A phenylalanine on a surface loop is the landmark of this site, and all three strands of our starting binder reach it. It belongs to a probable nicotinate-nucleotide adenylyltransferase from the Terrabacteria group, and the binder is a miniprotein of 81 residues. Every structure and every change in binding here is a computer prediction rather than an experimental observation.

The target sequence: MIIVFGGAFNPPTIAHKEIYHFIHELVPVDKFIFLPVSKKYSKASLIEDKHRLQMLKILTADLNDAIVSEIETEDEEFLGTYQSLLKIKNQYPHQEVAFVLGADNLNHLDQWINAEKLVSEFKFIIVNRHKKNLDKLIEKKTLLKNHKSHFIILENFHSNISSSLFRETLDPYYVDEGIYHYIMKHDLYRGGKD

The starting binder: MKLTEEERKELAESLKEDVKEMVEENNVSIEDLKFELYRGKEGNAAIHISIDDPLSGIFVELHDLEDAKKILKEEFGIDIP

Here is the predicted structure of the unmutated complex.
Amino acid sequence: MIIVFGGAFNPPTIAHKEIYHFIHELVPVDKFIFLPVSKKYSKASLIEDKHRLQMLKILTADLNDAIVSEIETEDEEFLGTYQSLLKIKNQYPHQEVAFVLGADNLNHLDQWINAEKLVSEFKFIIVNRHKKNLDKLIEKKTLLKNHKSHFIILENFHSNISSSLFRETLDPYYVDEGIYHYIMKHDLYRGGKD
Amino acid sequence: MKLTEEERKELAESLKEDVKEMVEENNVSIEDLKFELYRGKEGNAAIHISIDDPLSGIFVELHDLEDAKKILKEEFGIDIP
């Protein structure tokens, strides 16, 4: 299975690596793709794409089968999740592609652009941290119910680490040592709290 | 496909309820939330409301950028040009 994990990675933290290992323990993984969003189409509070891409390369240097994708950082504008996954599927045409979502996103997934194609053509790994009744939510929504086998629910992920906690404190506890040195070397996050 | 005014208000109310739930479940305040607008090439957009959690908060993709801007401004008071 090709796993696609989207996010800001601003910066990449130990929590992102914990999610990588958590998924690897519970589902078969052929490739794990980190898919950073672009500063070009998102809010200007992100640092430059080149720095986030490089920090992800540092994060994944010792992770087997991990890949950093530039699909969403190459364009000036947001492609949409379906188009990004379709581009990845074209690179791996004989493998299943699964997109990682937190449980909060499941509630609106059927309202997204291309939701029917997205849900019918791809799988989703739903990481449930708050013991929500996701089976009940899936049964309430006709589109999700009709593709119930496409939703892989993983329970009991826990982390106290976040990118915002790092940006607020600059504490090396929250990031890999190589990423911390990169941040200090390039003077990142020091001029803007939040 | 633009949303009708009724459709936009229904989506906005749904997002408001999801924000309330996210705030309560994570023991945060509305001031801790990050509101973002992603701009697409064909006039499409996405709204992202998060606490900078690696598993993301609330994300919705819309056909029309102006619908996304109206929801953010009218429901959440976020004015993104």
């Amino acid at each position: 299975m090709i796993i696609v994990f989207g996010g800001a990675f601003n910066p990449p933290t130990i929590a992102h690596k914990e999610i990588y290992h958590f998924i690897h323990e519970l589902v078969p993984v052929d490739k794990f793709i980190f898919l950073p969003v672009s500063k070009k189409y998102s809010k200007a509070s992100l640092i430059e794409d080149k720095h986030r891409l490089q920090m992800l390369k540092i994060l994944t240097a010792d992770l087997n089968d991990a890949i950093v994708s530039e699909i969403e950082t190459e364009d000036e504008e947001f492609l949409g999740t379906y188009q990004s996954l379709l581009k990845i599927k074209n690179q791996y045409p004989h493998q299943e592609v699964a997109f990682v979502l937190g449980a909060d996103n499941l509630n609106h997934l059927d309202q997204w652009i291309n939701a029917e194609k997205l849900v019918s053509e791809f799988k989703f790994i739903i990481v449930n941290r708050h013991k929500k009744n996701l089976d009940k939510l899936i049964e309430k929504k006709t589109l999700l119910k009709n593709h119930k086998s496409h939703f892989i629910i993983l329970e009991n992920f826990h982390s106290n680490i976040s990118s915002s906690l790092f940006r607020e404190t600059l504490d090396p506890y929250y990031v890999d040592e190589g990423i911390y040195h990169y941040i200090m070397k390039h003077d990142l996050y020091r001029g803007g709290k939040d | 496909m633009k949303l009708t005014e009724e459709e936009r208000k229904e989506l906005a109310e749904s997002l408001k309820e999801d924000v309330k739930e996210m705030v309560e479940e994570n023991n945060v305040s509305i001031e801790d939330l990050k509101f973002e607008l992603y701009r697409g090439k064909e006039g499409n957009a996405a709204i992202h409301i998060s606490i900078d959690d690696p598993l993301s908060g609330i994300f919705v993709e819309l056909h029309d950028l102006e619908d996304a801007k109206k929801i953010l401004k009218e429901e959440f008071g976020i004015d993104i040009p």

That phenylalanine is the target's Phe78, and the binder's strands also meet the target's Thr81, Trp112 and Ile113. The binder's first helix lies against His108, while one of its loops reaches Ile19, Arg129 and Arg167. Each mutant makes one substitution in the current lead, the best design so far, and is compared with it.

## Glu25 to Tyr

We begin in the binder's first helix, where Glu25 to Tyr leaves predicted binding about the same. The glutamate forms a salt bridge with the target's Lys132 but also sits near the negative Asp104. Tyrosine gives up both the attraction and the repulsion, and rests against His130 and Lys132. These changes may simply cancel, and the starting design remains the current lead.

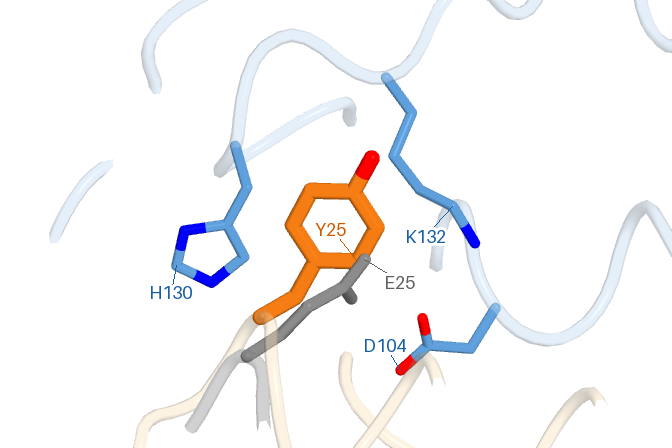
Binder Glu25 to Tyr near Asp104, His130 and Lys132, with the old side chain gray, the new one orange and target residues blue. Only one of the repeated predictions is pictured each time, with dashes for its possible hydrogen bonds; the text goes by what most predictions agree on, which may be fewer bonds.

## Glu21 to Met

In the same helix, Glu21 to Met is a tie by the score. The glutamate only grazes the target's Lys132, and methionine finds no lasting partner. There seems little at stake here, and we keep Glu21.

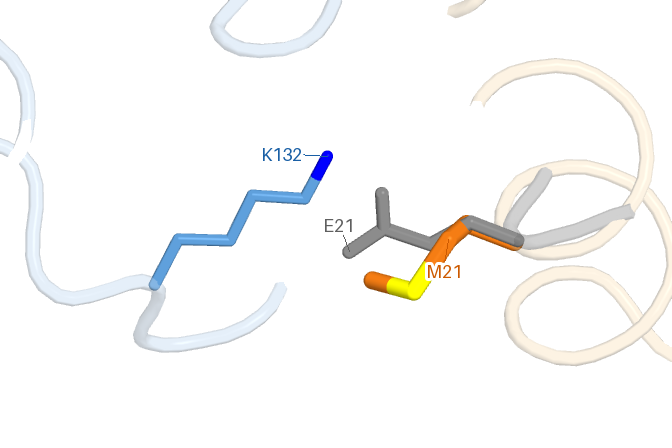
Binder Glu21 to Met, with the target's Lys132.

## His63 to Tyr

His63 to Tyr, in the loop after the binder's third strand, brings a predicted gain. Histidine already lies against the target's Ile113. Tyrosine keeps that contact and adds a hydrogen bond to the backbone of Asn114, while elsewhere the binder's Leu55 picks up Gly102. The longer aromatic side chain probably suits a spot offering both a nonpolar surface and a polar partner. This mutant becomes the current lead.

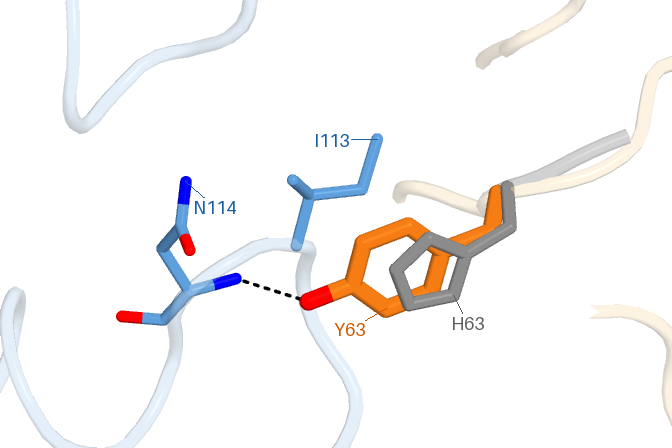
Binder His63 to Tyr, beside the target's Ile113 and Asn114.

## Met22 to Leu

Back in the first helix, the Met22 to Leu mutant is superior by the score. Either side chain only brushes the target's Asp104, so the contacts do not explain the result. Leucine is less flexible and might steady the binder's own packing, but that is conjecture. Leu22 joins Tyr63 in the current lead.

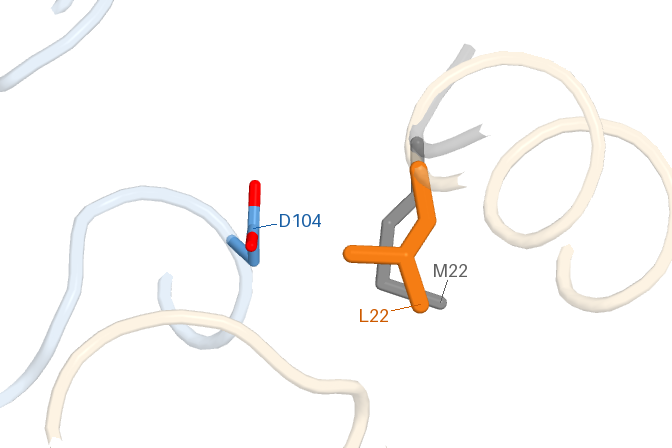
Binder Met22 to Leu, near the target's Asp104.

## Leu62 to Val

Shortening Leu62 to Val in the third strand gives a predicted loss. Both residues make only glancing contact with the target's Ile113. Elsewhere, the binder's Pro54 gains packing with Phe5, and its Gly57 a backbone hydrogen bond to Asn105, neither of which accounts for a loss. Perhaps the smaller side chain fills the binder's interior less well. Leu62 stays.

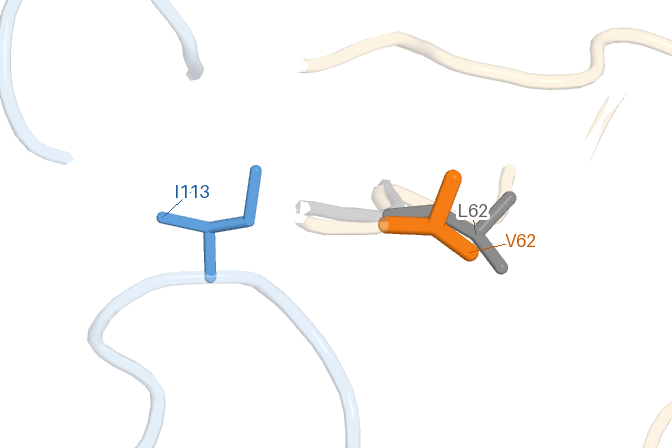
Binder Leu62 to Val, near the target's Ile113.

## Pro54 to Leu

With Pro54 to Leu, in the loop before the third strand, predicted binding is essentially unchanged. Proline sits against the target's His16 and Ile19. Leucine keeps both, adds Ala15 and makes a backbone hydrogen bond to Arg129, while its neighbor Leu55 gains Phe5 and Val100.

But the binder's Asp52 leaves Ser164 and Arg167 for a salt bridge with Arg129, and Asp53 loses its own bridge to that arginine. The loop appears to trade one set of contacts for an equally useful one, so Pro54 is retained.

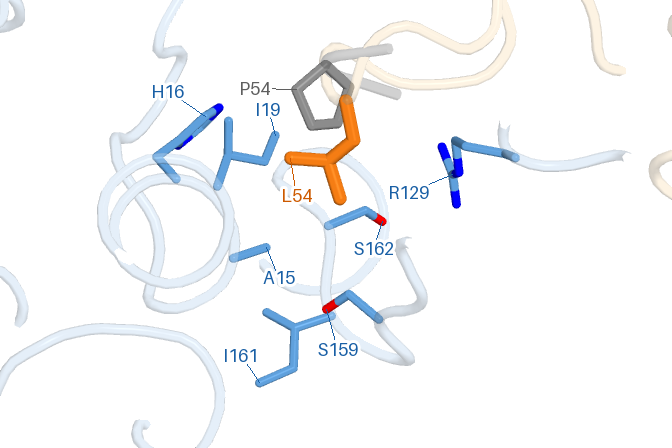
Binder Pro54 to Leu, among target residues including Ala15, His16, Ile19 and Arg129.

## Ala45 to Ser

Ala45 to Ser, in the second strand, also comes out level by the score. Both small side chains stay at the fringe of the target's Phe78 and Ile113. The binder's Asn44 gains a hydrogen bond to the Phe78 backbone, with no evident benefit, and we keep the alanine.

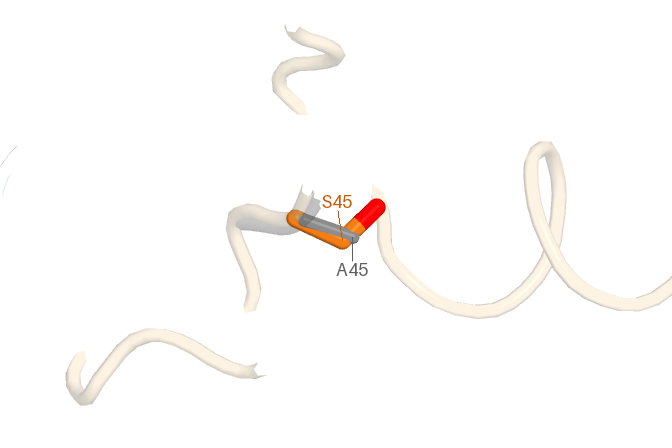
Binder Ala45 to Ser, with no target residue close enough to be drawn.

## Glu61 to Leu

For Glu61 to Leu, in the third strand, the predicted loss is large. The glutamate fits against the target's Phe78, Gly80, Trp112 and Ile113, and hydrogen-bonds to both the backbone and side chain of Thr81. With leucine, the binder cannot be placed reliably, so there are no new contacts to read. Despite the nonpolar surroundings, the carboxylate's bonds to Thr81 probably anchor this strand. Glu61 stays.

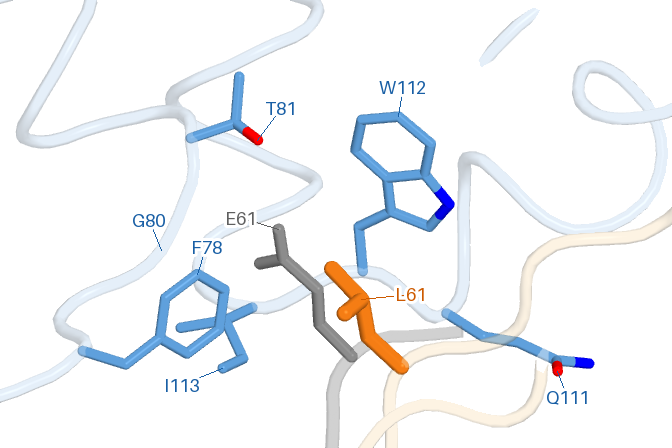
Binder Glu61 to Leu, with the target's Phe78, Gly80, Thr81, Trp112 and Ile113.

## Lys41 to His

Lys41 to His, in the first strand, yields a predicted gain. Lysine merely leans on the target's Glu77. Histidine hydrogen-bonds to Asp75 and Glu77, packs against both and against Leu79, and pairs backbone to backbone with Phe78. A positive charge might seem the natural partner for this acidic loop, yet a compact ring that can both bond and pack appears to fit better. The current lead now carries Leu22, His41 and Tyr63.

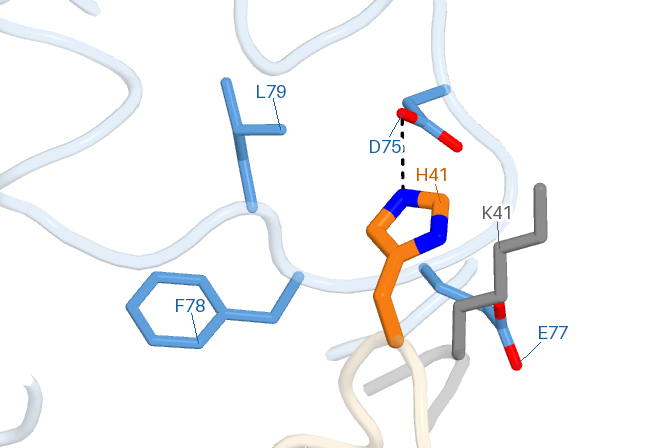
Binder Lys41 to His, beside the target's Asp75, Glu77, Phe78 and Leu79.

## Tyr63 to Asp

Returning to position 63, the Tyr63 to Asp mutant is far inferior by the score. Aspartate scarcely reaches the target's Ile113, and the bond to Asn114 is gone. The binder's His41 also loses its bonds to Asp75 and Phe78 and its packing with Leu79, although Asn44, Leu55 and Glu61 gain contacts. A short, charged side chain is probably a poor cover for isoleucine, and we keep Tyr63.

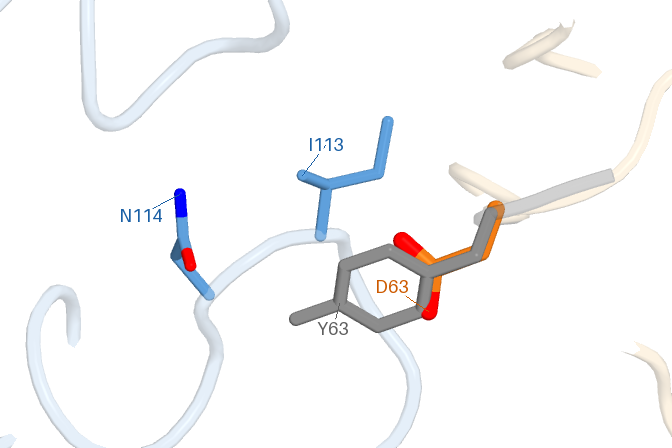
Binder Tyr63 to Asp, with the target's Ile113 and Asn114.

## His48 to Lys

A large predicted loss follows His48 to Lys in the second strand. Histidine has no consistent target partner, and lysine only skims Ala8, so direct contacts say little. Farther off, the binder's His41 gives up its bonds to Asp75 and Phe78 for a backbone bond to Glu77, and Asn44 bonds to the Phe78 backbone. This suggests the substitution disturbs how the sheet sits on the target. His48 remains.

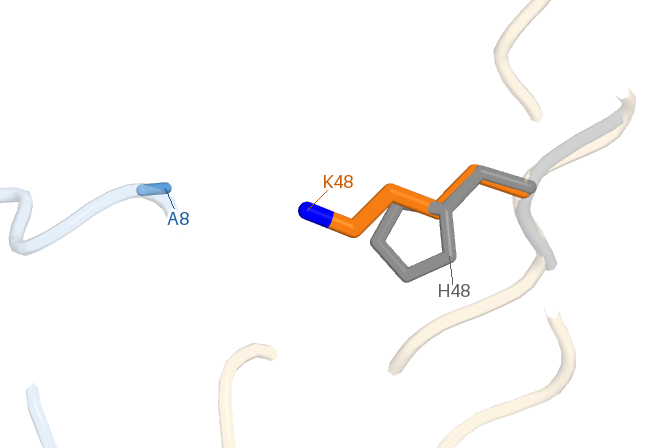
Binder His48 to Lys, near the target's Ala8.

## Ser56 to Asp

The loop mutant Ser56 to Asp is inferior by the score. Serine lightly touches the target's Asp104, Arg129 and His130. Aspartate packs against Arg129, forms a salt bridge with it and hydrogen-bonds to His130, but it also brings negative charge close to Asp104. That repulsion, along with the cost of stripping water from a carboxylate, may outweigh the new bonds. We keep the serine.

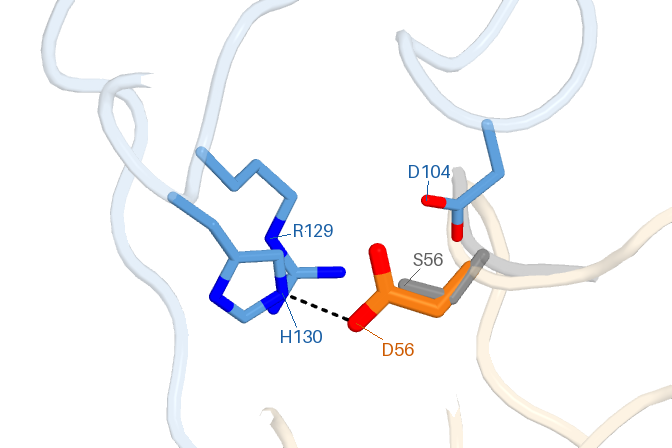
Binder Ser56 to Asp, among the target's Asp104, Arg129 and His130.

## Ile58 to Thr

Ile58 to Thr, in the third strand, produces a predicted loss. Isoleucine makes only faint contact with the target's Asn105 and His108, as does threonine, which also grazes Asp104.

The larger changes are elsewhere in the binder. Leu55 loses Arg129 and Phe157, His41 loses its bond to Asp75, and Glu21 comes near the like-charged Asp104, although Ile51 and Asp53 gain contacts with Ser164 and Ser162. Isoleucine's nonpolar bulk may help hold the neighboring loop in place, and it stays.

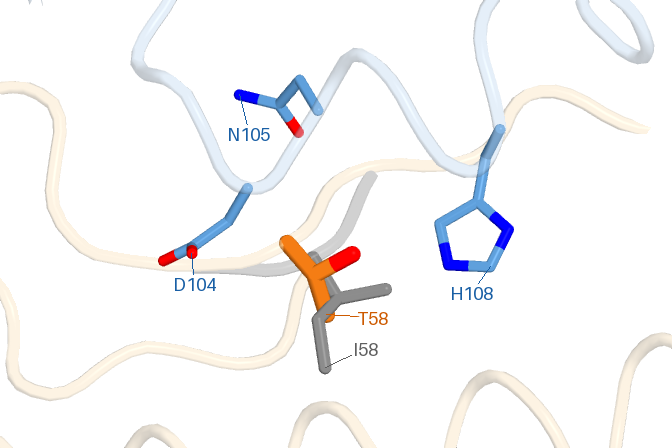
Binder Ile58 to Thr, near the target's Asp104, Asn105 and His108.

## Tyr63 to Lys

Tyr63 to Lys comes out inferior by the score. Lysine still lies against the target's Ile113, but lacks the bond to the Asn114 backbone. Of the four residues seen here, histidine and lysine manage the packing, aspartate hardly does, and only tyrosine adds the hydrogen bond. That combination is the likely advantage, and the current lead keeps it.

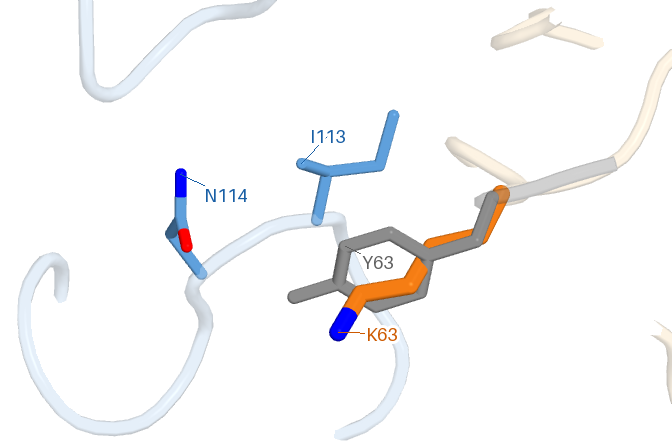
Binder Tyr63 to Lys, with the target's Ile113 and Asn114.

## Gly57 to Arg

In the third strand, Gly57 to Arg carries a large predicted loss. In the current lead, the glycine backbone hydrogen-bonds to the target's Asp104. Arginine loses that bond and only brushes Gly6, Gly7, Asp104 and Asn105. Again the binder's His41 lets go of its bonds to Asp75 and Phe78, while it, Leu11 and Asn44 make other contacts. Such a close backbone approach probably leaves no room for a long side chain, so Gly57 stays.

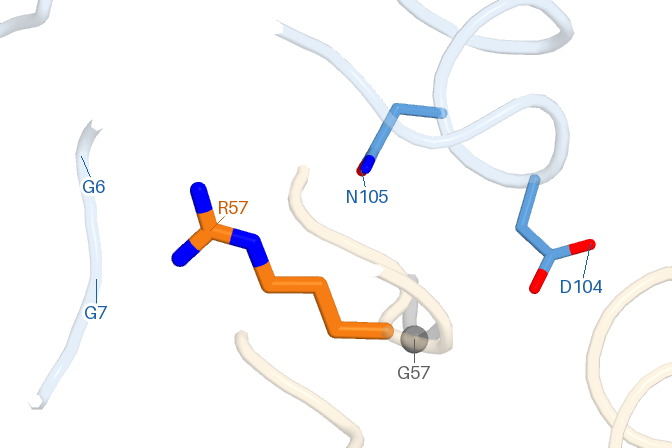
Binder Gly57 to Arg, with the target's Gly6, Gly7, Asp104 and Asn105.

## Glu61 to Tyr

The Glu61 to Tyr mutant is far inferior by the score. Where glutamate bonds to the target's Thr81 and nestles by Phe78 and Trp112, tyrosine leaves the complex without a dependable predicted arrangement. Neither leucine nor this larger ring, even with its hydroxyl, stands in for glutamate, which points to a need for the carboxylate's size and bonding. Glu61 is kept.

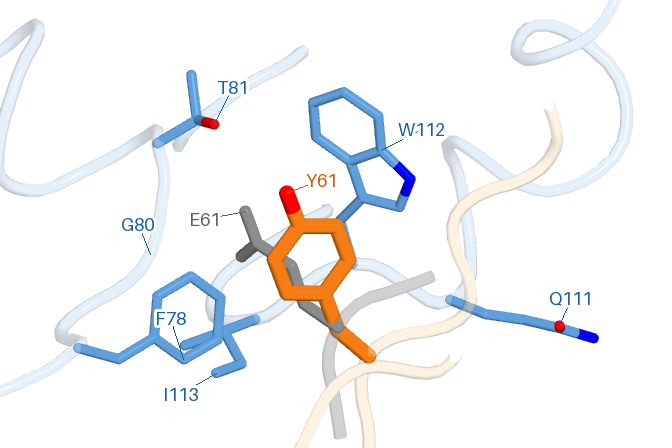
Binder Glu61 to Tyr, with the target's Phe78, Gly80, Thr81, Trp112 and Ile113.

## What the target wants

The best design overall combines Met22 to Leu, Lys41 to His and His63 to Tyr. It is far superior to the start by the score, and its interface is predicted with confidence.

The final binder: MKLTEEERKELAESLKEDVKELVEENNVSIEDLKFELYRGHEGNAAIHISIDDPLSGIFVELYDLEDAKKILKEEFGIDIP

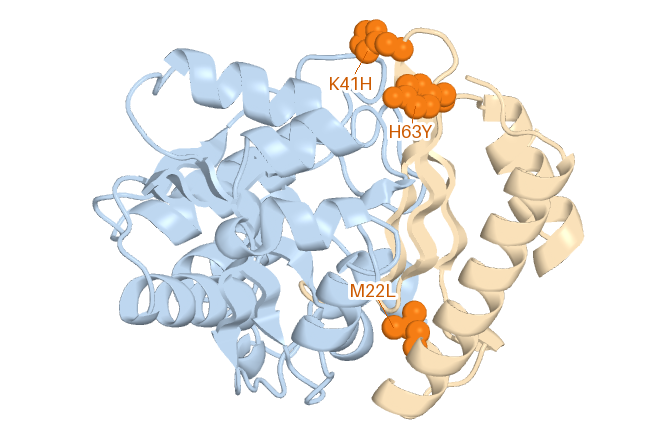
The whole final complex, with the target pale blue, the binder pale orange and the side chains that differ from the start as orange spheres.

The predictions favor a binder whose sheet grips the target around Phe78 and Ile113. They call for glutamate at binder position 61 to bond with Thr81, histidine at 41 to engage the acidic loop, and tyrosine at 63 to cover Ile113 and reach Asn114. Glycine at 57 appears to let the backbone approach Asp104. Leu22, His48, Ile58 and Leu62 are also preferred, perhaps for supporting the binder's shape, while positions 21, 25, 45 and 54 tolerate the substitutions tried.

Other binder residues carry contacts but were never varied. These include the aromatic Tyr38 and Phe59 on the target's Phe78, the nonpolar Leu55 against Ile19 and Phe157, Asp18 at His108, and the acidic Asp52 and Asp53 paired with Arg167 and Arg129.

The predictions argue against leucine or tyrosine at 61, bulk at 57, lysine at 48, a charged residue at 63, smaller side chains at 58 and 62, and an extra negative charge at 56 beside the target's Asp104.